Mutational analysis of a nanobody designed against a Nonomuraea family I36 peptidase inhibitor

The target was a protein of peptidase inhibitor family I36 from Nonomuraea.

Target sequence: MNLSRSTAVALAAIAMTGPLLSTAGPAAARSASAWNCTSLSGSSDSTSDKGGRDVWAECHKGNEWVRAYFRAYKETLELEDHHGSDPNSVVAYLTVAGVGTARFEGAGLRDRSYDEGKAVSVKVCTSDSSTKVCHTQGGGRT

Starting nanobody sequence: EVQLVESGGGVVQPGGSLRLSCVASRIISSLEQMAWYRQTPGNQRDWLATIYSNDRTFYADSVKGRFTVSRDNAKNTVYLQMNSLRPEDTALYYCRDRIHDYWGQGTLVTVSS

Folding the sequences together gives this model.
């Protein structure tokens, strides 16, 4: 039995009276429904805070998505949670060079004060569950 | 200076349709992440739909199947096609450039019987 992907079609093989006819494993079917955390994540120069850089991490699967968006202007973090199939909250981590990492749970807008010129990365996780998918995006700056 | 201008709001009966337009200033050169929100008095703005530069689209459950976001890069414009309108869709509708964090002024949609 495959731990993660068993099917019921093996019922006929229980007799074990001759050569085994096994079903082919569904080797590739799951990649089409996987979270994509790279194609919509990024960073860019801030339009409102010269020298600052914004950074965002976004994961999507079908019409579901979660996002953590750091803006250098006023040093805000915006979490959005459109992962309605999972009741657990989106989680994000904001890492600022020389300061450390702060954890945020649940959608909302937060602000924090930091010295200018520090490198920033954000990590978004699709939930706080054991099946979460996470992505870290760098390229931000306070 | 005005970066985003919404238009196309108005009064419509339940079941009707409207198309909203959001014209972006030429200094917003790529329409990389454009979104529509709406707001009722006393409440926060609710996200409705997003369109990315690769034409990937996302919708809030409350509008999925009724609203369609699209864009026309030649006109530097984003649209929200709203069908099967209901009284609860009455709100001030905003477009947002999510990269530059610009908001338009809003266009009012009223759905009344």
């Amino acid at each position: 039995m495959n731990l993660s992907r068993s099917t019921a079609v093996a019922l006929a093989a229980i007799a074990m009276t001759g050569p085994l006819l096994s079903t082919a494993g569904p080797a590739a079917a799951r990649s089409a429904s996987a979270w994509n955390c790279t194609s919509l994540s990024g960073s860019s120069d801030s339009t409102s805070d010269k020298g600052g850089r914004d950074v965002w991490a976004e994961c999507h699967k079908g019409n579901e998505w979660v996002r953590a968006y750091f803006r250098a202007y006023k040093e805000t973090l915006e979490l959005e949670d459109h992962h309605g199939s999972d009741p657990n909250s989106v989680v994000a981590y904001l890492t600022v060079a020389g300061v450390g990492t702060a954890r945020f749970e649940g959608a909302g807008l937060r602000d924090r004060s930091y010295d200018e010129g520090k490198a920033v990365s954000v990590k978004v996780c699709t939930s706080d569950s054991s099946t979460k998918v996470c992505h870290t995006q760098g390229g931000g700056r306070t | 200076e005005v970066q985003l201008v919404e238009s196309g709001g108005g009064v419509v009966q339940p079941g009707g349709s409207l198309r909203l337009s959001c014209v972006a200033s030429r200094i917003i050169s790529s329409l990389e992440q454009m979104a529509w929100y709406r707001q009722t008095p006393g409440n926060q703005r609710d996200w409705l739909a997003t369109i990315y530069s690769n034409d990937r689209t996302f919708y809030a459950d409350s509008v999925k199947g009724r609203f369609t976001v699209s864009r026309d890069n030649a006109k530097n414009t984003v649209y929200l096609q709203m069908n099967s309108l209901r009284p609860e869709d009455t709100a001030l509708y905003y477009c947002r450039d999510r990269i530059h964090d610009y908001w338009g002024q809003g266009t009012l949609v009223t759905v009344s019987s």

All structures, and all judgments of whether mutations strengthened, weakened or preserved binding, were computed rather than measured.

(1) The starting nanobody served as the parent sequence, meaning the best design so far, and received L31N in CDR1 and R98P in CDR3. Binder L31 had no consistent target contact. Binder R98 formed a salt bridge with target E80, lay against the like-charged target R67 and hydrogen-bonded through its backbone to target R71. Against the parent, the candidate lost on predicted affinity. No reliable complex was modelled, and the two mutations could not be assessed separately.

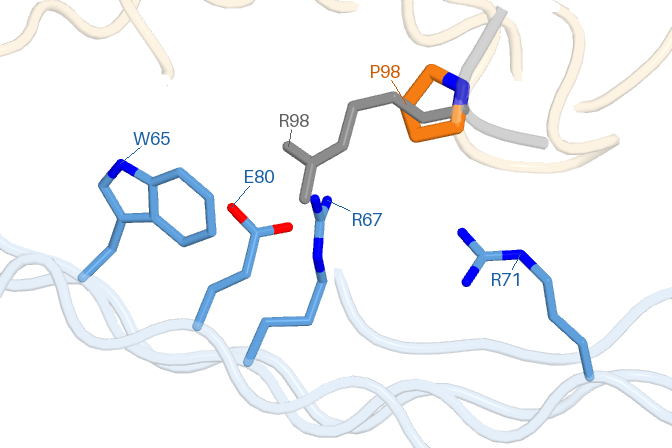
R98P beside target W65, R67, R71 and E80, with the old side chain in gray, the new one in orange and target residues in blue. The close-ups each come from a single predicted structure, whose polar contacts are dashed; the text counts only contacts that most of the models share.

(2) R98P was next paired with H100Q, which replaced a CDR3 histidine resting on target T47. Binding was predicted to be greatly weakened relative to the parent sequence. The candidate could not be placed with confidence. Losing the salt bridge to target E80 may have been costly in this background.

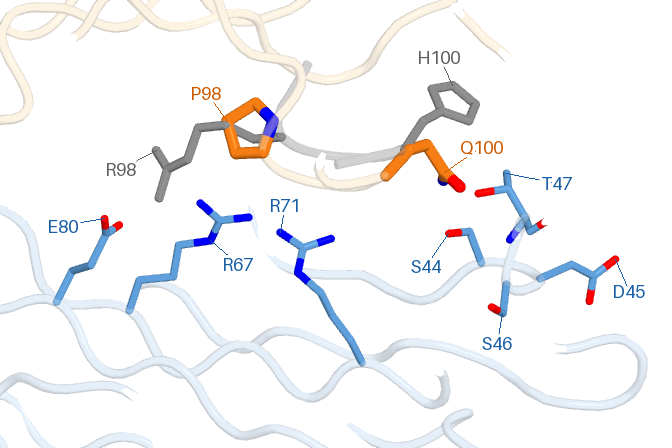
R98P and H100Q superimposed on the parent pose, near target T47, R67, R71 and E80.

(3) I99T was combined with H100Q in CDR3. Binder I99 lay against target W56 and made a backbone hydrogen bond to target R71, while binder H100 contacted target T47. Relative to the parent sequence, the pair was predicted to bind worse. Its pose was uncertain, although the smaller, more polar threonine may have given up hydrophobic contact without compensation.

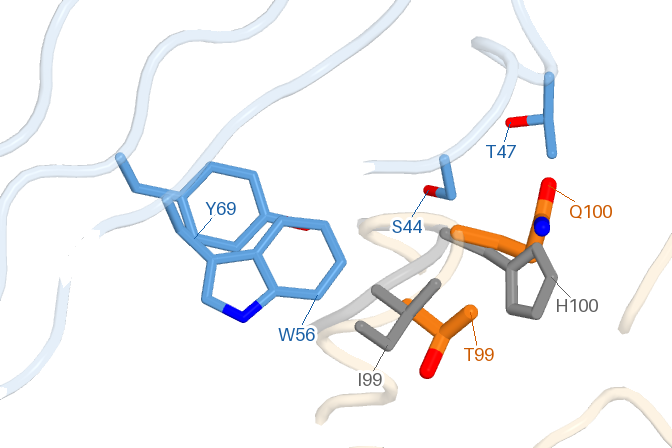
I99T and H100Q superimposed on the parent pose, near target S44, T47, W56 and Y69.

(4) This candidate carried F58L in CDR2 and Y102L in CDR3. The ring of binder F58 sat among target L40, H60, N63 and W65, whereas binder Y102 only grazed target T47. With these mutations, modelled binding weakened. The new contacts were unresolved, but leucine may have covered this broad patch less well than phenylalanine.

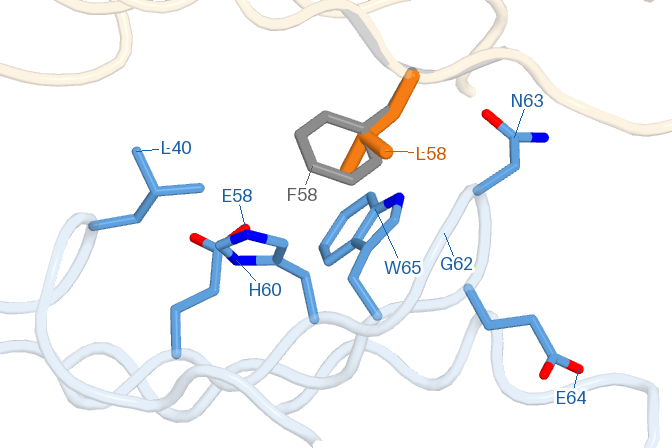
F58L superimposed on the parent pose, near target L40, H60, N63 and W65.

(5) N54T and R56L in CDR2 accompanied R96K in CDR3. Binder N54 brushed target L40, binder R56 hydrogen-bonded to the backbone of target G62, and binder R96 formed a salt bridge with target E78 close to the positive target R71. The candidate fell behind the parent sequence on predicted affinity. No dependable pose emerged. Lysine kept the charge, so its shorter reach or either CDR2 mutation could have been responsible.

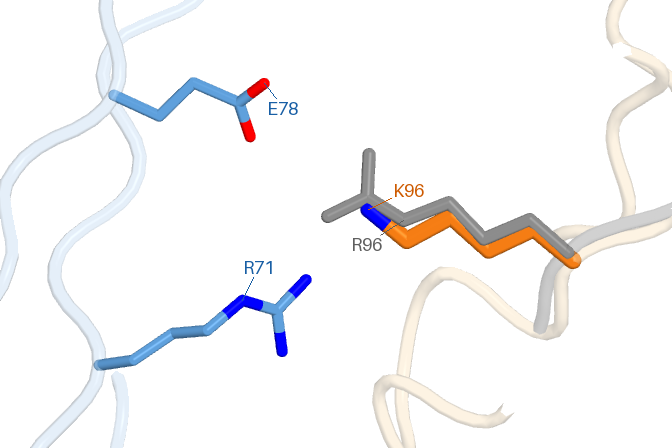
R96K beside target R71 and E78.

(6) R56K, R98H and I99L altered binder residues that contacted, respectively, target G62; target R67, R71 and E80; and target W56 and R71. Predicted binding was essentially unchanged, and the parent sequence was retained. Binder K56 only grazed target S39, and binder L99 still lay against target W56. Binder H98 lacked the salt bridge but hydrogen-bonded to target R67 and, through its backbone, to target Y69 and R71. These bonds and reduced charge repulsion may have offset the losses.

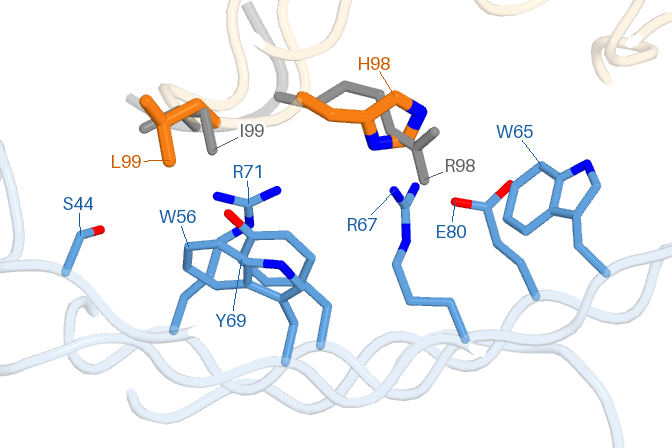
R98H and I99L beside target W56, R67, Y69, R71 and E80.

(7) I99T and H100Q were joined by D101L in CDR3. Binder I99 and H100 rested on target W56 and T47, respectively, and binder D101 formed a salt bridge with target R71. The candidate was predicted to bind far better than the parent sequence and replaced it. Binder L101 nestled among target R71, Y73, K74 and L109. Binder T99 met target Y69 and kept the backbone bond to target R71, which binder Q100 merely brushed. Binder R56 gained a hydrogen bond to target S39, and binder Y102 reached target Y73. Only D101L distinguished this candidate from candidate 3, suggesting that burying leucine against a ring, another leucine and the aliphatic stems of basic residues outweighed the salt bridge.

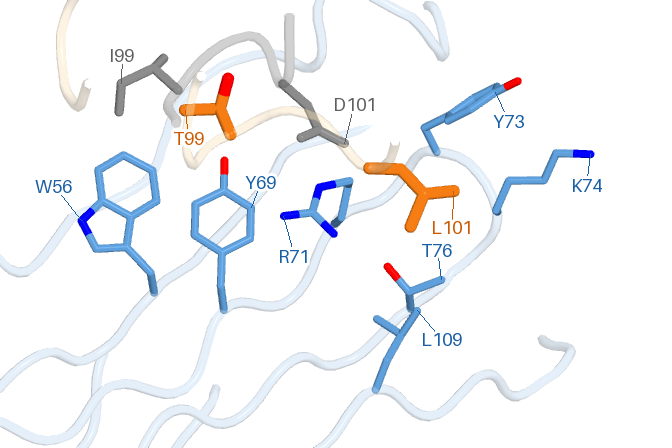
I99T and D101L beside target W56, Y69, R71, Y73, K74 and L109.

(8) R96W replaced the CDR3 arginine that paired with target E78 beside target R71. With this mutation, computed binding weakened sharply. No reliable pose was obtained. Tryptophan removed the positive charge and added a rigid ring system, so the lost salt bridge, crowding or both probably outweighed any relief of repulsion.

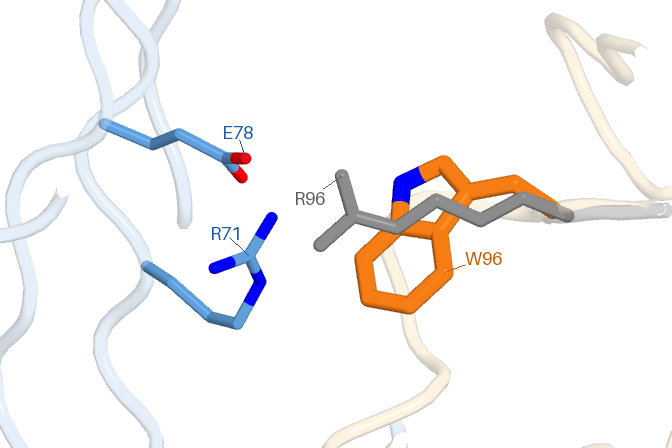
R96W superimposed on the parent pose, near target R71 and E78.

(9) Q33R in CDR1 was combined with Y52R and F58Q in CDR2. Binder Q33 hydrogen-bonded to target R67, binder Y52 touched target L40 and hydrogen-bonded to target E58, and binder F58 covered target L40 and H60. Against the parent sequence, the candidate lost heavily on predicted affinity. Its contacts were undetermined. Removing two aromatic rings and placing a positive charge near target R67 were both plausible causes.

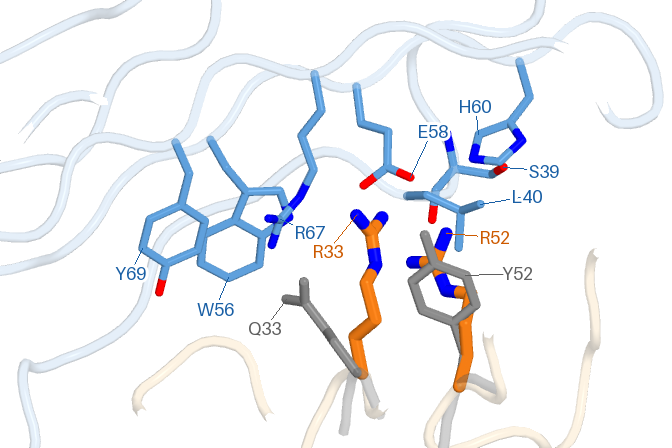
Q33R and Y52R superimposed on the parent pose, near target L40, E58, H60 and R67.

(10) Q33Y alone replaced the CDR1 glutamine that hydrogen-bonded to target R67. The prediction was of much weaker binding than for the parent sequence. Binder Y33 kept that bond and lay against the arginine, but the pose shifted. Binder E32 gained contact with target W56. Binder R98 met target Y69 in place of binder T99 and lost the salt bridges it had made to target E58 and E80. The bulky ring apparently fitted only at the expense of neighbouring interactions.

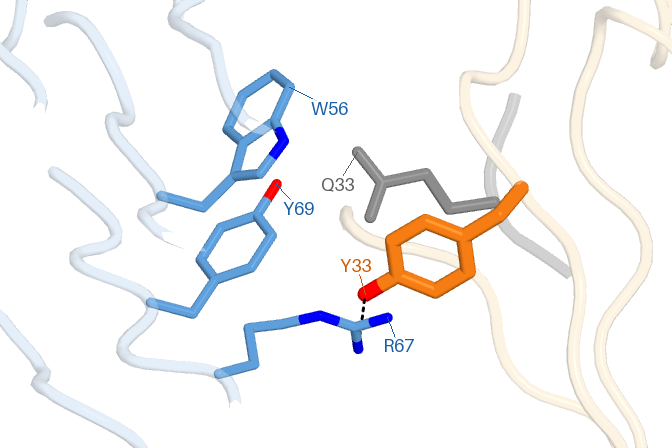
Q33Y beside target W56, R67 and Y69.

(11) F58E, Y59E and L101S were introduced together. In CDR2, binder F58 covered target L40 and H60, and the backbone of binder Y59 bonded to target N63; binder L101 occupied the patch around target Y73. The candidate was expected to bind far worse than the parent sequence. It could not be positioned reliably. Polar replacements probably removed hydrophobic packing from both loops, although no single mutation could be blamed.

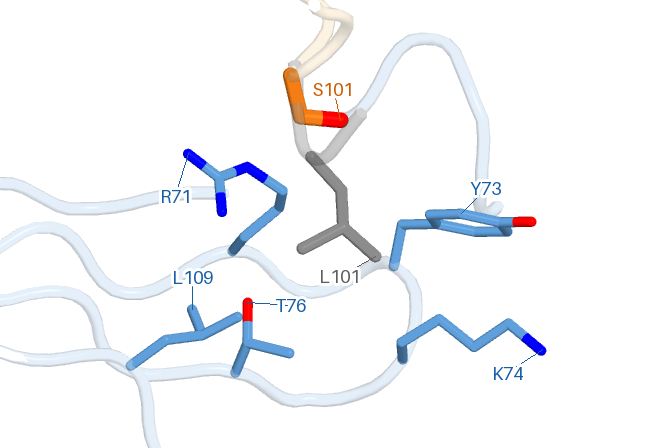
L101S superimposed on the parent pose, near target R71, Y73, K74 and L109.

(12) This candidate carried R56K, R98L and Q100H. Binder R56 hydrogen-bonded to target S39, and binder Q100 grazed target R71. Binder R98 paired with target E58 and E80 while lying against target W65 and R67. With these mutations, predicted binding fell steeply. No pose could be trusted. Leucine may have forfeited the salt bridges without compensation, but the other mutations could also have contributed.

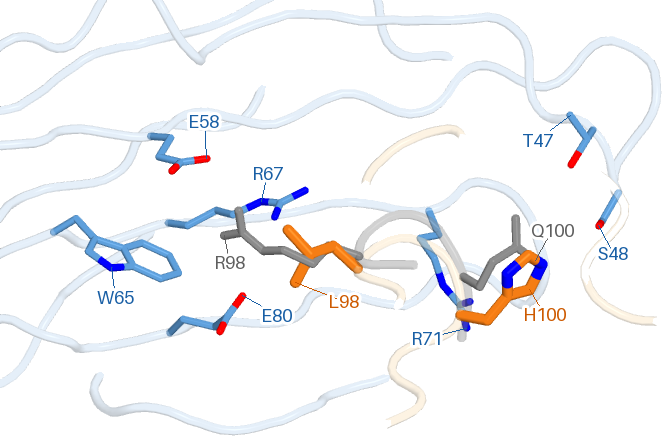
R98L and Q100H beside target T47, E58, W65, R67, R71 and E80.

(13) F58D replaced the CDR2 ring that rested on target L40 and H60. The candidate trailed the parent sequence by a wide margin in predicted affinity. Although its pose was unresolved, it isolated position 58: a short, charged side chain was probably costly to bury and unable to replace aromatic packing. This agreed with the candidates carrying leucine, glutamine or glutamate there.

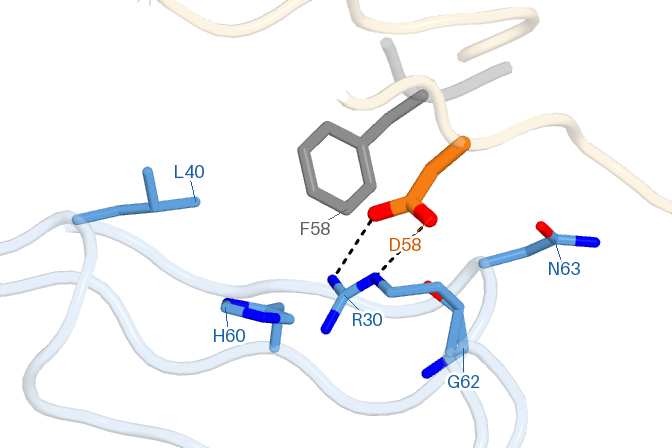
F58D beside target L40, H60, G62 and N63.

(14) Q33R was tested alone, again replacing the binder's hydrogen-bond partner for target R67. Binding was computed to be greatly weakened relative to the parent sequence. No convincing complex emerged. Repulsion between the arginines was plausible and, together with Q33Y, the result suggested little room for larger side chains.

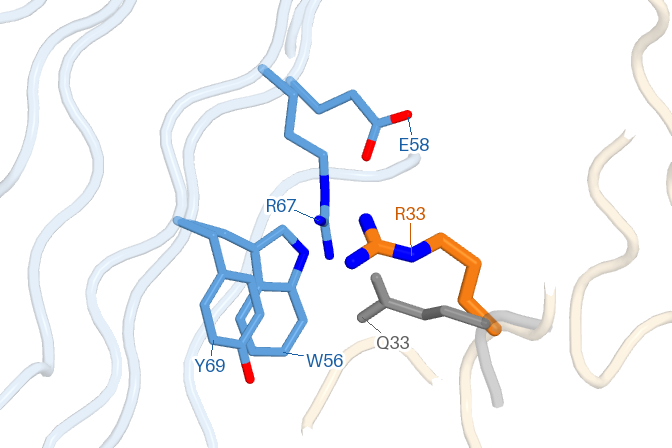
Q33R superimposed on the parent pose, near target W56, E58, R67 and Y69.

(15) L31N and R98P were applied to the current parent sequence. Binder L31 had no persistent target contact, while binder R98 paired with target E58 and E80 and lay against target W65 and R67. The candidate was predicted to bind better and became the parent. Binder N31 made no stable contact. Binder P98 rested on target R67 and Y69 and retained the backbone bond to target R71. Binder Y37 reached target E80, binder Y52 hydrogen-bonded to target H60, and binder L101 added target T76, although binder T99 and Y102 left target Y69 and Y73, respectively. Proline may have stiffened CDR3 and relieved repulsion from target R67, but its effect was not separated from that of L31N. The same pair had lost in candidate 1, so its benefit evidently depended on the mutations at binder positions 99 to 101.

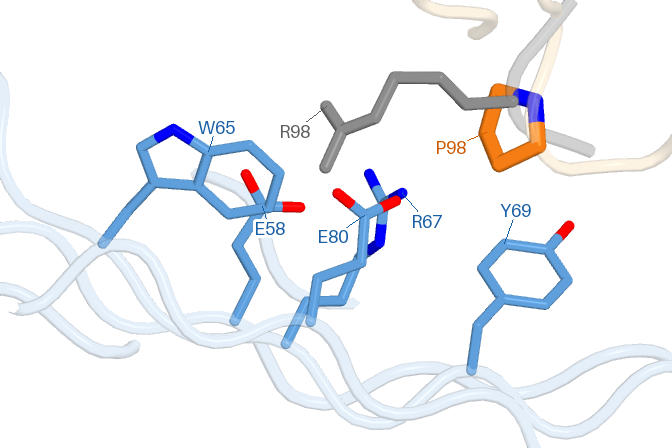
R98P beside target E58, W65, R67, Y69 and E80.

(16) T99K replaced a CDR3 threonine whose only remaining contact was a backbone hydrogen bond to target R71. With T99K, predicted binding improved, and the mutation was carried forward. Binder K99 kept that bond, formed a salt bridge with target D54 and hydrogen-bonded to target S44 and the backbone of target D45. Binder V2 also met target T47. The long, positive side chain probably reached an acidic, polar site inaccessible to threonine.

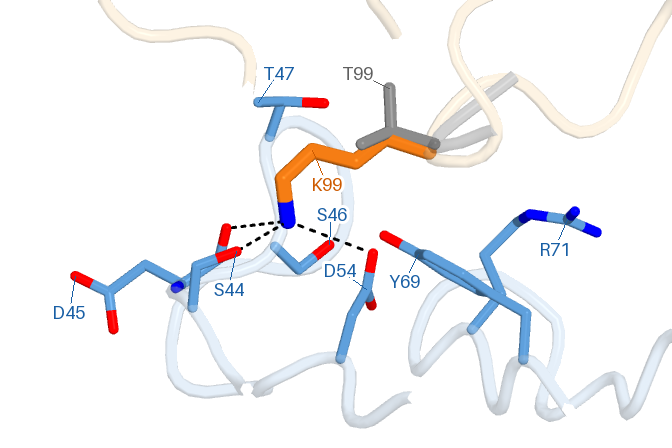
T99K beside target S44, D45, D54 and R71.

(17) L101I changed the branching of the CDR3 side chain lodged among target R71, Y73, K74, T76 and L109. The candidate roughly tied on predicted affinity with the parent sequence, which was kept. Binder I101 still contacted target R71, Y73 and K74, but no longer target T76 or L109. Hydrophobic coverage of the shared residues appeared to matter more than exact shape.

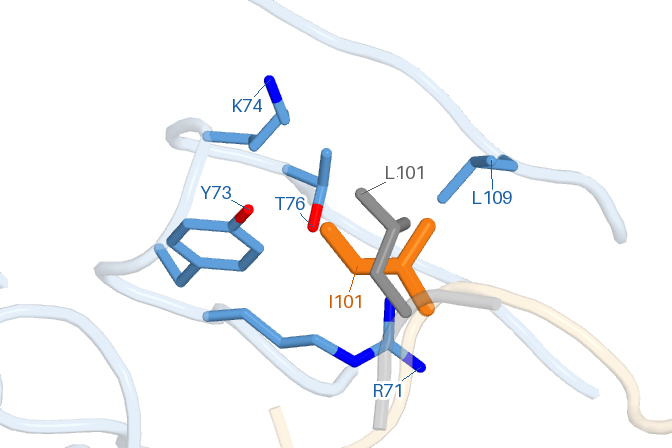
L101I beside target R71, Y73, K74, T76 and L109.

(18) E32A in CDR1 accompanied Y52I and R56S in CDR2. Binder E32 lay against target W56, binder Y52 touched target L40 and hydrogen-bonded to target E58 and H60, and binder R56 bonded to target S39. Predicted binding was far weaker than that of the parent sequence. Binder A32 and S56 had no lasting contacts, and binder I52 only skimmed target L40. The pose shifted, bringing binder Y37 to target W65 and binder Q44 to target H82, while binder Q33 lost its bonds to target E58 and R67 and binder V2 left target T47. Shortening the three side chains together probably removed support for the parent pose.

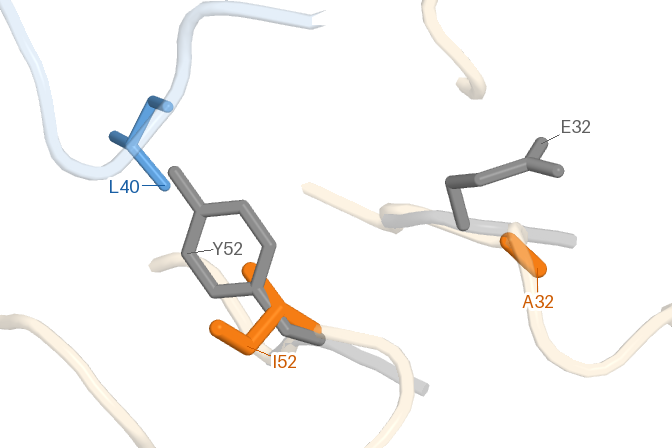
Y52I and E32A with target L40, the parent nanobody being superimposed on the candidate's pose.

Candidate 16 was the best design overall and was predicted to bind far better than the starting nanobody, with a confidently modelled interface. It differed from the start by L31N, R98P, I99K, H100Q and D101L.

Final nanobody sequence: EVQLVESGGGVVQPGGSLRLSCVASRIISSNEQMAWYRQTPGNQRDWLATIYSNDRTFYADSVKGRFTVSRDNAKNTVYLQMNSLRPEDTALYYCRDPKQLYWGQGTLVTVSS

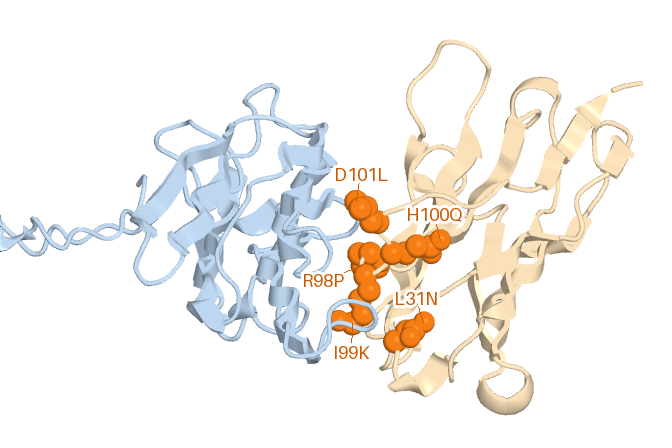
The whole final complex, with the target in pale blue, the binder in pale orange and side chains that differ from the start as orange spheres.

In CDR3, the predictions favored leucine or isoleucine at binder position 101 against target R71, Y73 and K74, lysine at binder position 99 reaching target D54, and arginine at binder position 96 paired with target E78. Proline at binder position 98, against target R67 and Y69, was favored together with L31N only after the adjacent residues had changed. Elsewhere, the predictions favored keeping the polar binder Q33 for hydrogen bonds to target E58 and R67, and the aromatic binder Y52 and F58 over target L40 and H60. Binder framework residues Y37, on target E80, and W47, on target W65 and H82, also formed part of the interface but were never varied. The clearest choices to avoid in the binder were tyrosine or arginine at 33, tryptophan at 96, and aspartate at 58 or 101, even though the last could form a salt bridge.